Substitutions in a minibinder against pyridoxal phosphate homeostasis protein

The starting design is a 79-residue, three-helix minibinder that rests mainly through its second and third helices on a largely helical surface of pyridoxal phosphate homeostasis protein from Bacillota. All structures and binding effects are computed rather than measured.

Target sequence: MSIAENIARVRAELADAAREAGRRPEEILLVGASKMNGADACREAIAAGIDALGENRVQEMVKKLSENAYDGAPLHFIGHLQRNKVNKVVGHVSLIQSVGSLELLDEIEKTAARLELRQDILLEVNIGGEAAKSGFAPKDAVAAAEAALSREHVQVRGLMTIPPADADREANMRYFQEVHTLFVDINENLFHNELKYLSMGMSGDYADAVRAGATMVRVGTAIFGARDYTL

Starting binder sequence: LGEEIEEAKRQFLALLAKRRAGPIWMGERKRLARLLRRIREFAENPDITAQQRRELLALQVEYAENAWEAFLRERAANR

Modelled complex:
Amino acid sequence: MSIAENIARVRAELADAAREAGRRPEEILLVGASKMNGADACREAIAAGIDALGENRVQEMVKKLSENAYDGAPLHFIGHLQRNKVNKVVGHVSLIQSVGSLELLDEIEKTAARLELRQDILLEVNIGGEAAKSGFAPKDAVAAAEAALSREHVQVRGLMTIPPADADREANMRYFQEVHTLFVDINENLFHNELKYLSMGMSGDYADAVRAGATMVRVGTAIFGARDYTL
Amino acid sequence: LGEEIEEAKRQFLALLAKRRAGPIWMGERKRLARLLRRIREFAENPDITAQQRRELLALQVEYAENAWEAFLRERAANR
């Protein structure tokens, strides 16, 4: 199936899940996770009305920027971001979804200040508690959200999570619900309910994520097809 | 430098203690966040002693615990 046909199918599924949860379908942003896909695939997704493209690797993003891959849609950074590569991302993306430490938050603030801009971010929550993964434990996300209130060049817009890959559907749904509860509580306590983004749900589980309160999903294979690194 | 560190620590600890006793204002939350930023900057300064660095790092942990406890109290009050 074409990228356009896949996007239409995914949007129909997102709309059904949103309506089932009593939400308007237009509340849900569809981010195309375009890692390992060329600039032409990105342009096809944009022409089909994707809400944003999301990139996981700085070097790939820089190359695709030089190819005008993202013209016509917002660009997000959704992968692991090393502090020494922040300068290649800030100024080129409308949202960094993967802010999982205060050290990274501070580096983004410093870079955005030097560039005289304000960078929107999401705080990444390590909801599964996996020691090898980045992201804040829930209590540390609360502390980070509060710490960010004093930052002039970083604006927290919500939370992001990637639950453990080996979770079954029931466990995965519990993780989504836990992050949604955290999001609602942080939003109310620190942000006057002005945060809009809860980014969770990918190709295997975006409908469940919407049912659990996601406002943004990151879909790769369901849009672009399976990767073949030999091609 | 040492005097600046001790004044920041005093103000920071006073606000943490106040929040243990009850809710604090949004302006005080923002002041805590600014003091935390200063404490983190001091902890990275190469001219401080190892003891000073340990104390400043411990304050960051204390902040996170204090923020979490306040968050849980608000959550319980809303249930």

Residues cited with numbers up to 79 belong to the binder, and all higher numbers to the target. On binder helix 3, Y63, A67, W68 and F71 cover target K139, V142, A143 and E146, while R75 pairs with D185. Helix 2 runs from R29, against target E146 and L190, to R40, which pairs with E103 and D106. Helix 1 contributes a salt bridge from R19 to E146. This design is the initial running best.

Swapped into the running best, R34E/E65D leaves predicted binding about the same. On helix 2, E34 only grazes target S150, where arginine packed. On helix 3, D65 turns a marginal contact with K139 into a salt bridge. The effects may offset each other or both be small, and neither substitution is kept.

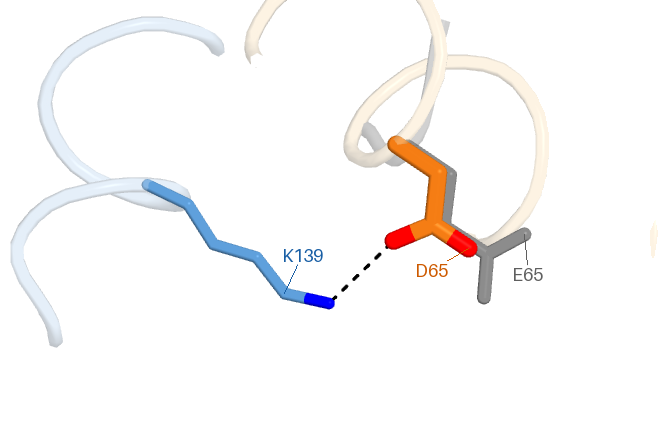
E65D beside target K139, with the old side chain in gray, the new one in orange and target residues in blue. Each close-up shows one of several predicted models, with close polar atoms joined by dashes; the text goes by what most predictions agree on, which may be fewer bonds.

In the L36P/R37P/F71V variant, predicted recognition of the target is far poorer, and no reliable bound arrangement emerges. Previously, L36 brushed target A147, R37 lay against R151, and F71 covered V142, L182, D185 and I186. Two prolines probably disrupt helix 2, and valine offers less surface than phenylalanine, but these effects cannot be separated.

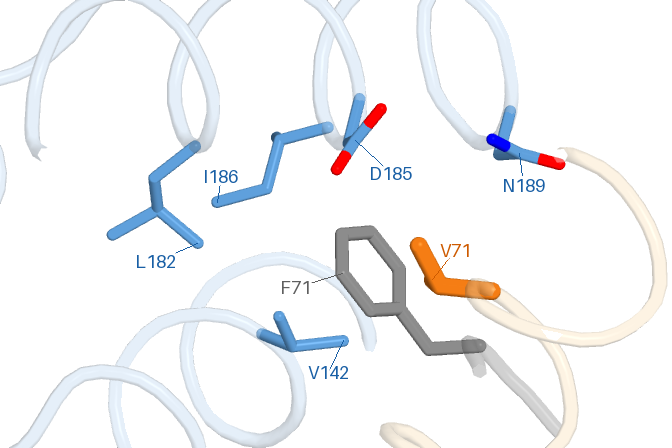
F71V with target V142, L182, D185, I186 and N189.

Here R75L is examined. Modelled binding is enhanced, and this design becomes the running best. Leucine, near the end of helix 3, still rests on target D185 but gives up the salt bridge. Elsewhere, binder R29 gains a salt bridge to E146 and F71 loses contact with L182, so the benefit may be indirect.

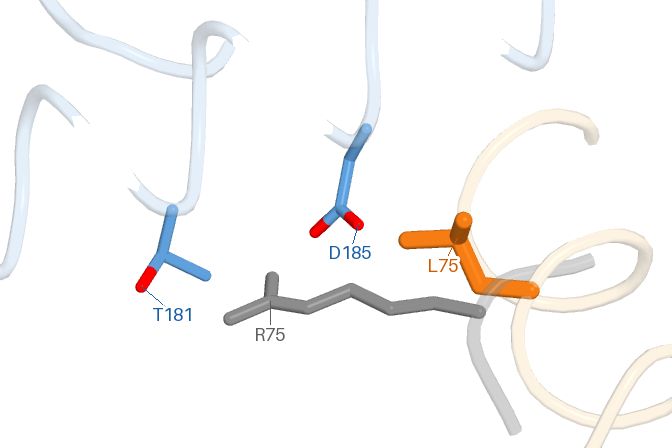
R75L with target T181 and D185.

Computed binding strength for the R79K variant seems level with the running best, which stays unchanged. Neither side chain at the binder's last position holds a lasting contact with the target, consistent with the lack of effect.

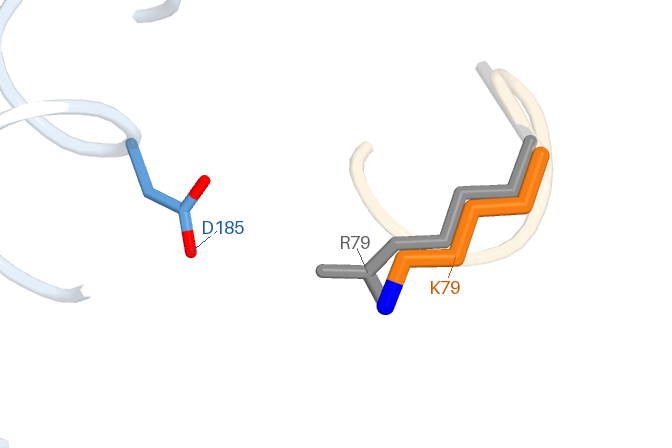
R79K with target D185.

Adding F71Y to the binder is expected to make binding much weaker, and the design is set aside. Tyrosine stays on target V142 and D185 and adds a hydrogen bond to D185, but loses the contacts with I186 and N189. The salt bridge from binder R29 to E146 also disappears. In this background, the new bond apparently does not repay the losses.

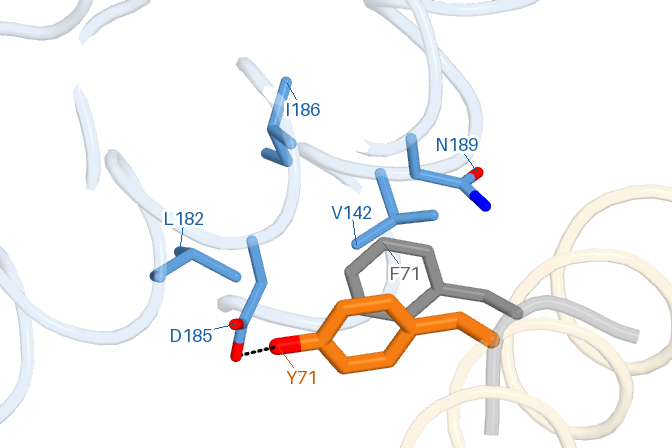
F71Y among target V142, L182, D185, I186 and N189.

Placed in the running best, R40H severely impairs predicted binding. Arginine on helix 2 lay along target L102 and paired with D106. The shorter, mostly neutral histidine touches E103 and hydrogen-bonds to D106 instead, while binder R29 and R34 lose contacts. New interactions elsewhere, including a salt bridge from binder E44 to target R83, do not compensate, suggesting that arginine's reach and charge matter.

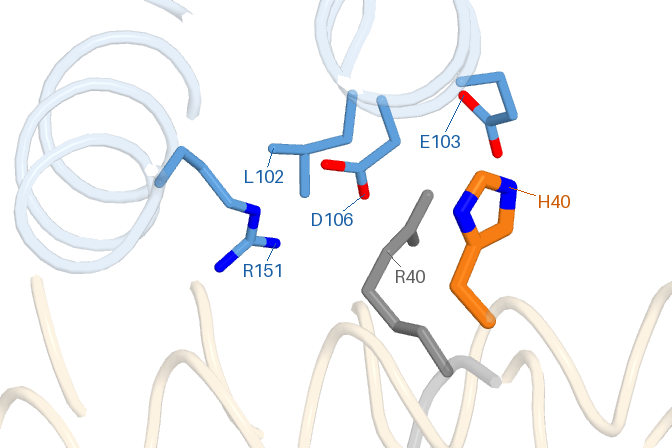
R40H with target L102, E103, D106 and R151.

In the E65D/F71Y/L75R variant, modelled recognition is better, and all three helix 3 substitutions are carried forward. D65 gains a salt bridge to target K139. Y71 trades I186 and N189 for packing against L182 and a hydrogen bond to D185, which the restored R75 only skims. Since F71Y alone fared badly and E65D brought no gain alongside R34E, the benefit appears to depend on the combination.

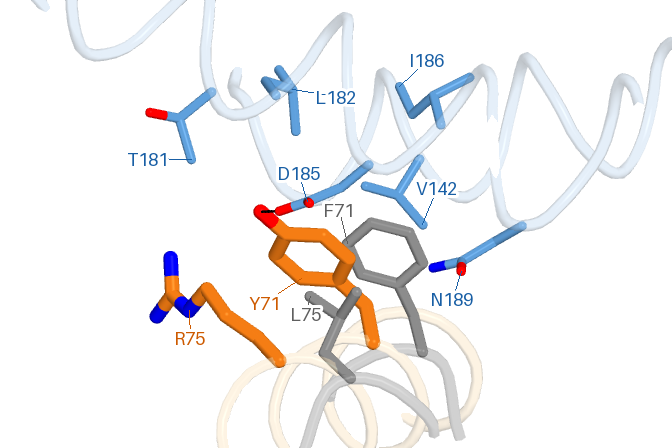
F71Y and L75R with target V142, T181, L182, D185, I186 and N189.

The next design carries Y63I, which greatly diminishes computed binding. Tyrosine on helix 3 lay over target A143 and E146 and hydrogen-bonded to E146, whereas isoleucine hardly reaches that glutamate. Binder R29, A33 and R37 lose contacts too. A short, branched side chain probably cannot cover the surface that a ring does.

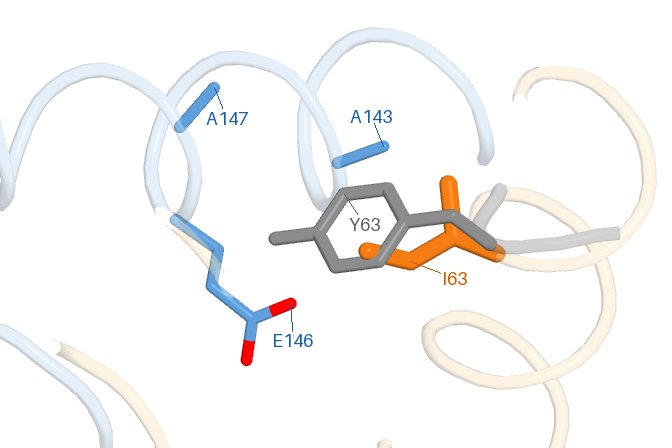
Y63I with target A143, E146 and A147.

Predicted binding strength for the W25S/R34S variant is higher than for the running best, which it replaces. Loop position 25 has no persistent target contact with either side chain, and S34 retains only a trace of arginine's contact with target S150. The contacts do not explain this gain.

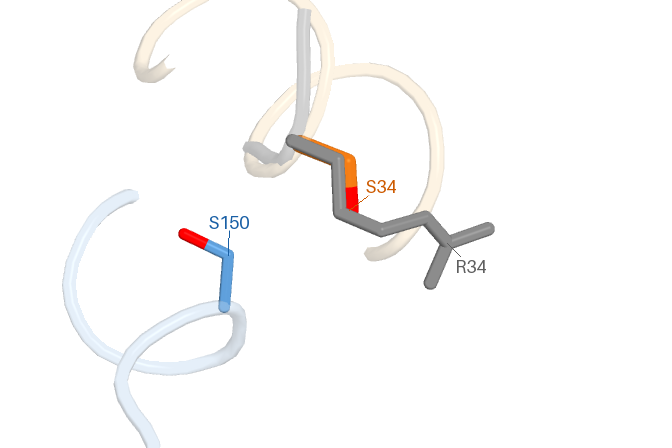
R34S beside target S150.

Adding M26E/A67D/E74Q is predicted to weaken binding greatly, leaving the binder without a dependable placement. In the running best, M26 rests on target L190, A67 sits against A143, and E74 hydrogen-bonds to N189. Putting carboxylates into two nonpolar contacts is a plausible cause, although no substitution is tested alone.

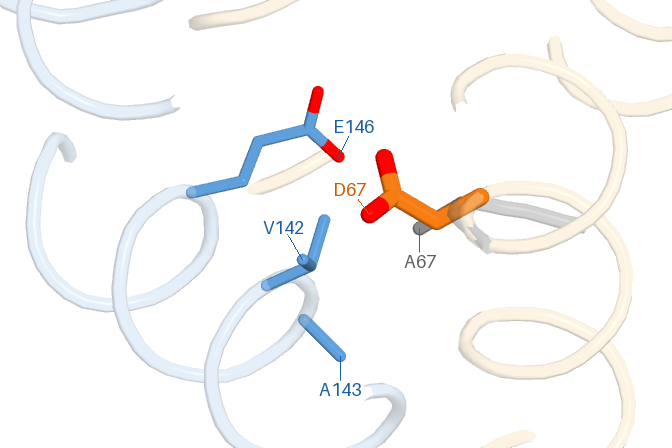
A67D, overlaid on the earlier design's pose, with target V142, A143 and E146.

Swapped into the running best, R19L/R29A/R40G sharply impairs modelled binding, and the complex cannot be placed with confidence. The arginines supplied a salt bridge to target E146 (R19), packing against E146 and L190 (R29), and contacts with L102 and D106 (R40). Removing all three probably strips away much of the positive charge that complements this acidic surface.

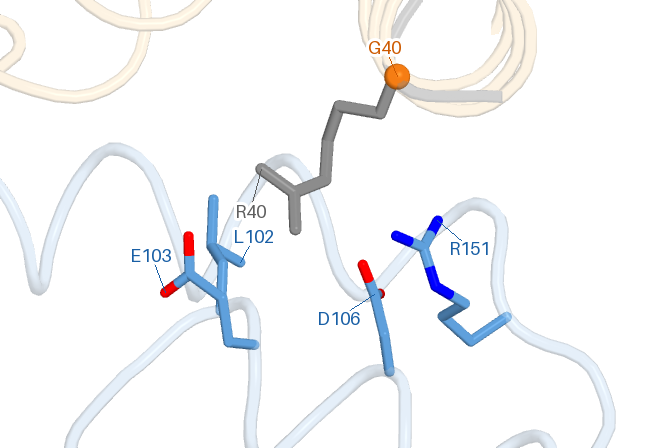
R40G, overlaid on the earlier design's pose, with target L102, E103, D106 and R151.

In the K30Y/R40W variant, predicted recognition is poorer. Y30 on helix 2 meets target L149 as lysine did, but W40 touches only E103, giving up L102 and the D106 salt bridge. Position 40 is the likelier cause, even though tryptophan removes a close approach of like charges with target R151.

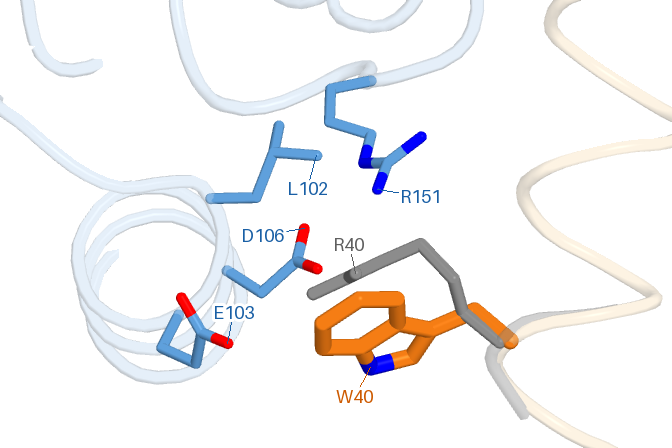
R40W with target L102, E103, D106 and R151.

Here Y71L is examined, and computed binding is greatly diminished. Leucine keeps target V142 and D185 and reaches N189, but loses L182 and the hydrogen bond to D185. Binder helix 2 also loses contacts with L149 and S150, and new salt bridges from R40 and R75 do not rescue the design. Hydrophobicity alone seems insufficient at this position.

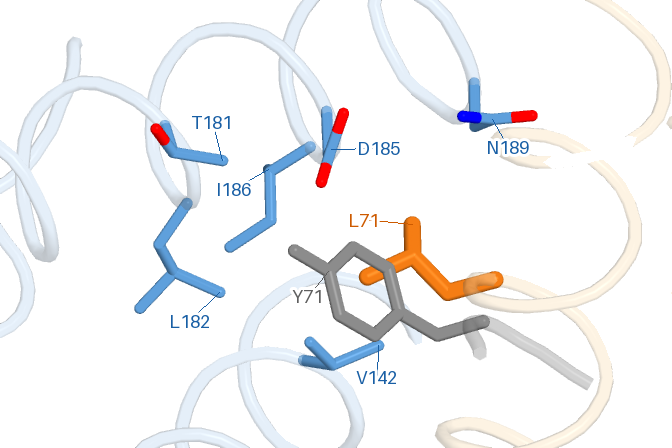
Y71L among target V142, T181, L182, D185, I186 and N189.

Modelled binding strength for the A64G/R75L/N78G variant is far lower than for the running best, with no trustworthy bound structure. A64 lightly touched target K139, D140 and A143, R75 grazed D185, and N78 made no stable contact. R75L was favorable earlier, so the glycines may be loosening helix 3. However, L75 also accompanied Y71 in the unfavorable F71Y design, and that pairing could contribute.

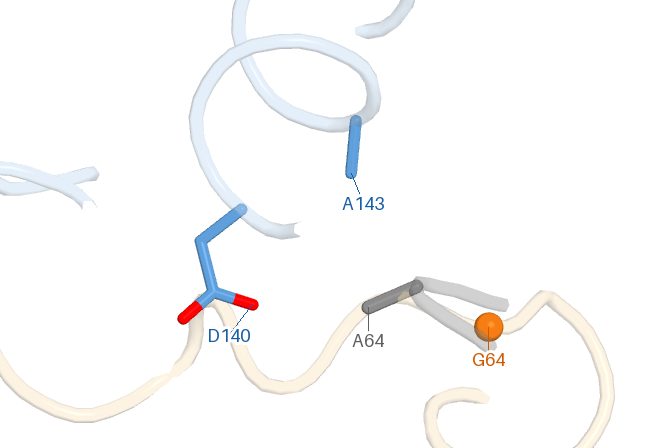
A64G, overlaid on the earlier design's pose, with target D140 and A143.

Adding E44K/Q60E/W68F is expected to make binding much weaker. W68 spanned target P138, K139 and V142, whereas the smaller phenylalanine reaches only K139, and binder Y71 loses L182. At two previously unengaged positions, K44 pairs with target D106 and E60 approaches the like-charged E103. Lost packing and added repulsion may together outweigh the new salt bridge.

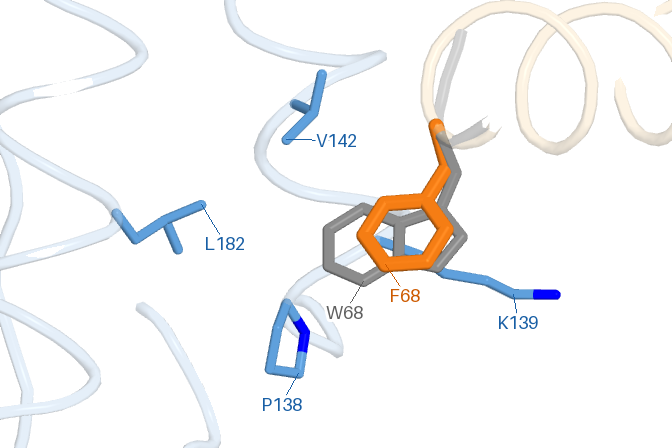
W68F with target P138, K139, V142 and L182.

Introduced into the running best, D65G/E74N strongly impairs predicted binding and leaves the binder's position uncertain. D65 formed the salt bridge to target K139, and E74 the hydrogen bond to N189. Glycine cannot pair with lysine and may destabilize helix 3, while asparagine may be too short to replace glutamate.

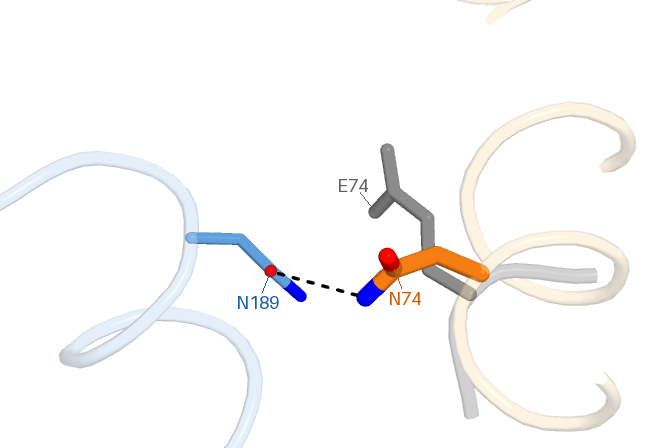
E74N beside target N189.

In the L36F/R37Q/Y63F variant, computed recognition is essentially intact, and the running best is retained. F36 packs against target L102 and A147, where leucine only brushed A147. Q37 hydrogen-bonds to R151 without arginine's like charge, but drops the bond to the S150 backbone. F63 keeps A143 and E146 without a hydrogen bond, and binder R29, K30 and A33 lose contacts. Gains and losses may cancel.

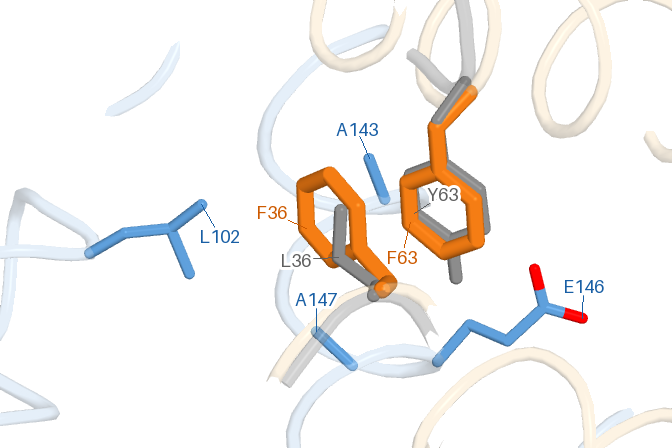
Y63F and L36F with target L102, A143, E146 and A147.

Here R29W is examined. Predicted binding is greatly diminished, and no well-defined complex results. Arginine on helix 2 lay against target E146 and L190. Its flexible chain and charged tip probably suit this mixed nonpolar and acidic site better than a bulky, rigid indole.

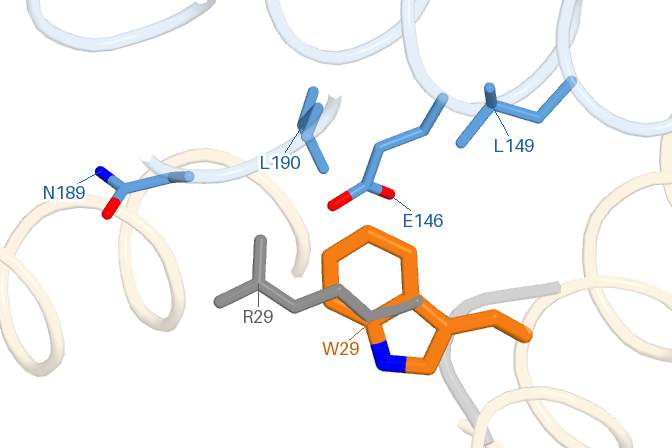
R29W with target E146, L149, N189 and L190.

The best design overall differs from the start by W25S/R34S/E65D/F71Y. It is predicted to bind far better than the starting design, and its interface is modelled with confidence.

Final binder sequence: LGEEIEEAKRQFLALLAKRRAGPISMGERKRLASLLRRIREFAENPDITAQQRRELLALQVEYADNAWEAYLRERAANR

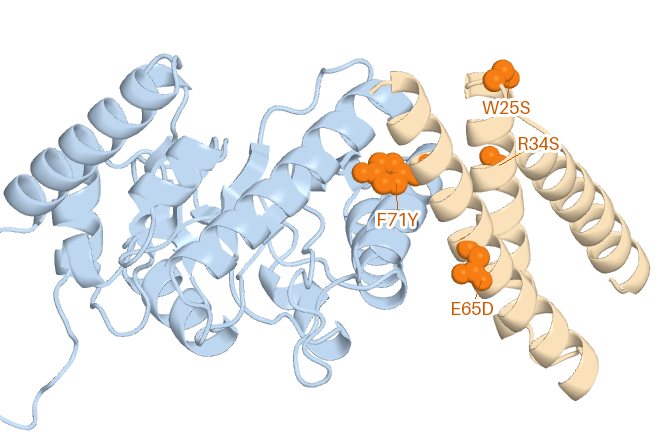
The whole final complex, with the target in pale blue, the binder in pale orange and side chains that differ from the start as orange spheres.

Against this target, the predictions favor an aromatic face on binder helix 3. Position 63 needs a ring over target A143 and E146, although its hydroxyl appears dispensable in at least one combination. Tryptophan at 68 covers P138, K139 and V142, and small alanine at 67 seems to suit A143. Tyrosine at 71 engages V142, L182 and D185, but is favored only in the designs that also carry D65 and R75. Acidic D65 and E74 flank this face, meeting target K139 and N189.

The predictions also favor long, positive side chains facing the target's acids, most clearly R29 near E146 and R40 at D106, with less direct support for R19. Serines are accepted at 25 and 34, and lysine at 79 makes little difference. Isoleucine at 63, leucine at 71 and rings at 29 or 40 are best avoided. On the evidence of combined substitutions, so are prolines or glycines within the contacting helices and acidic residues facing target A143, L190 or E103.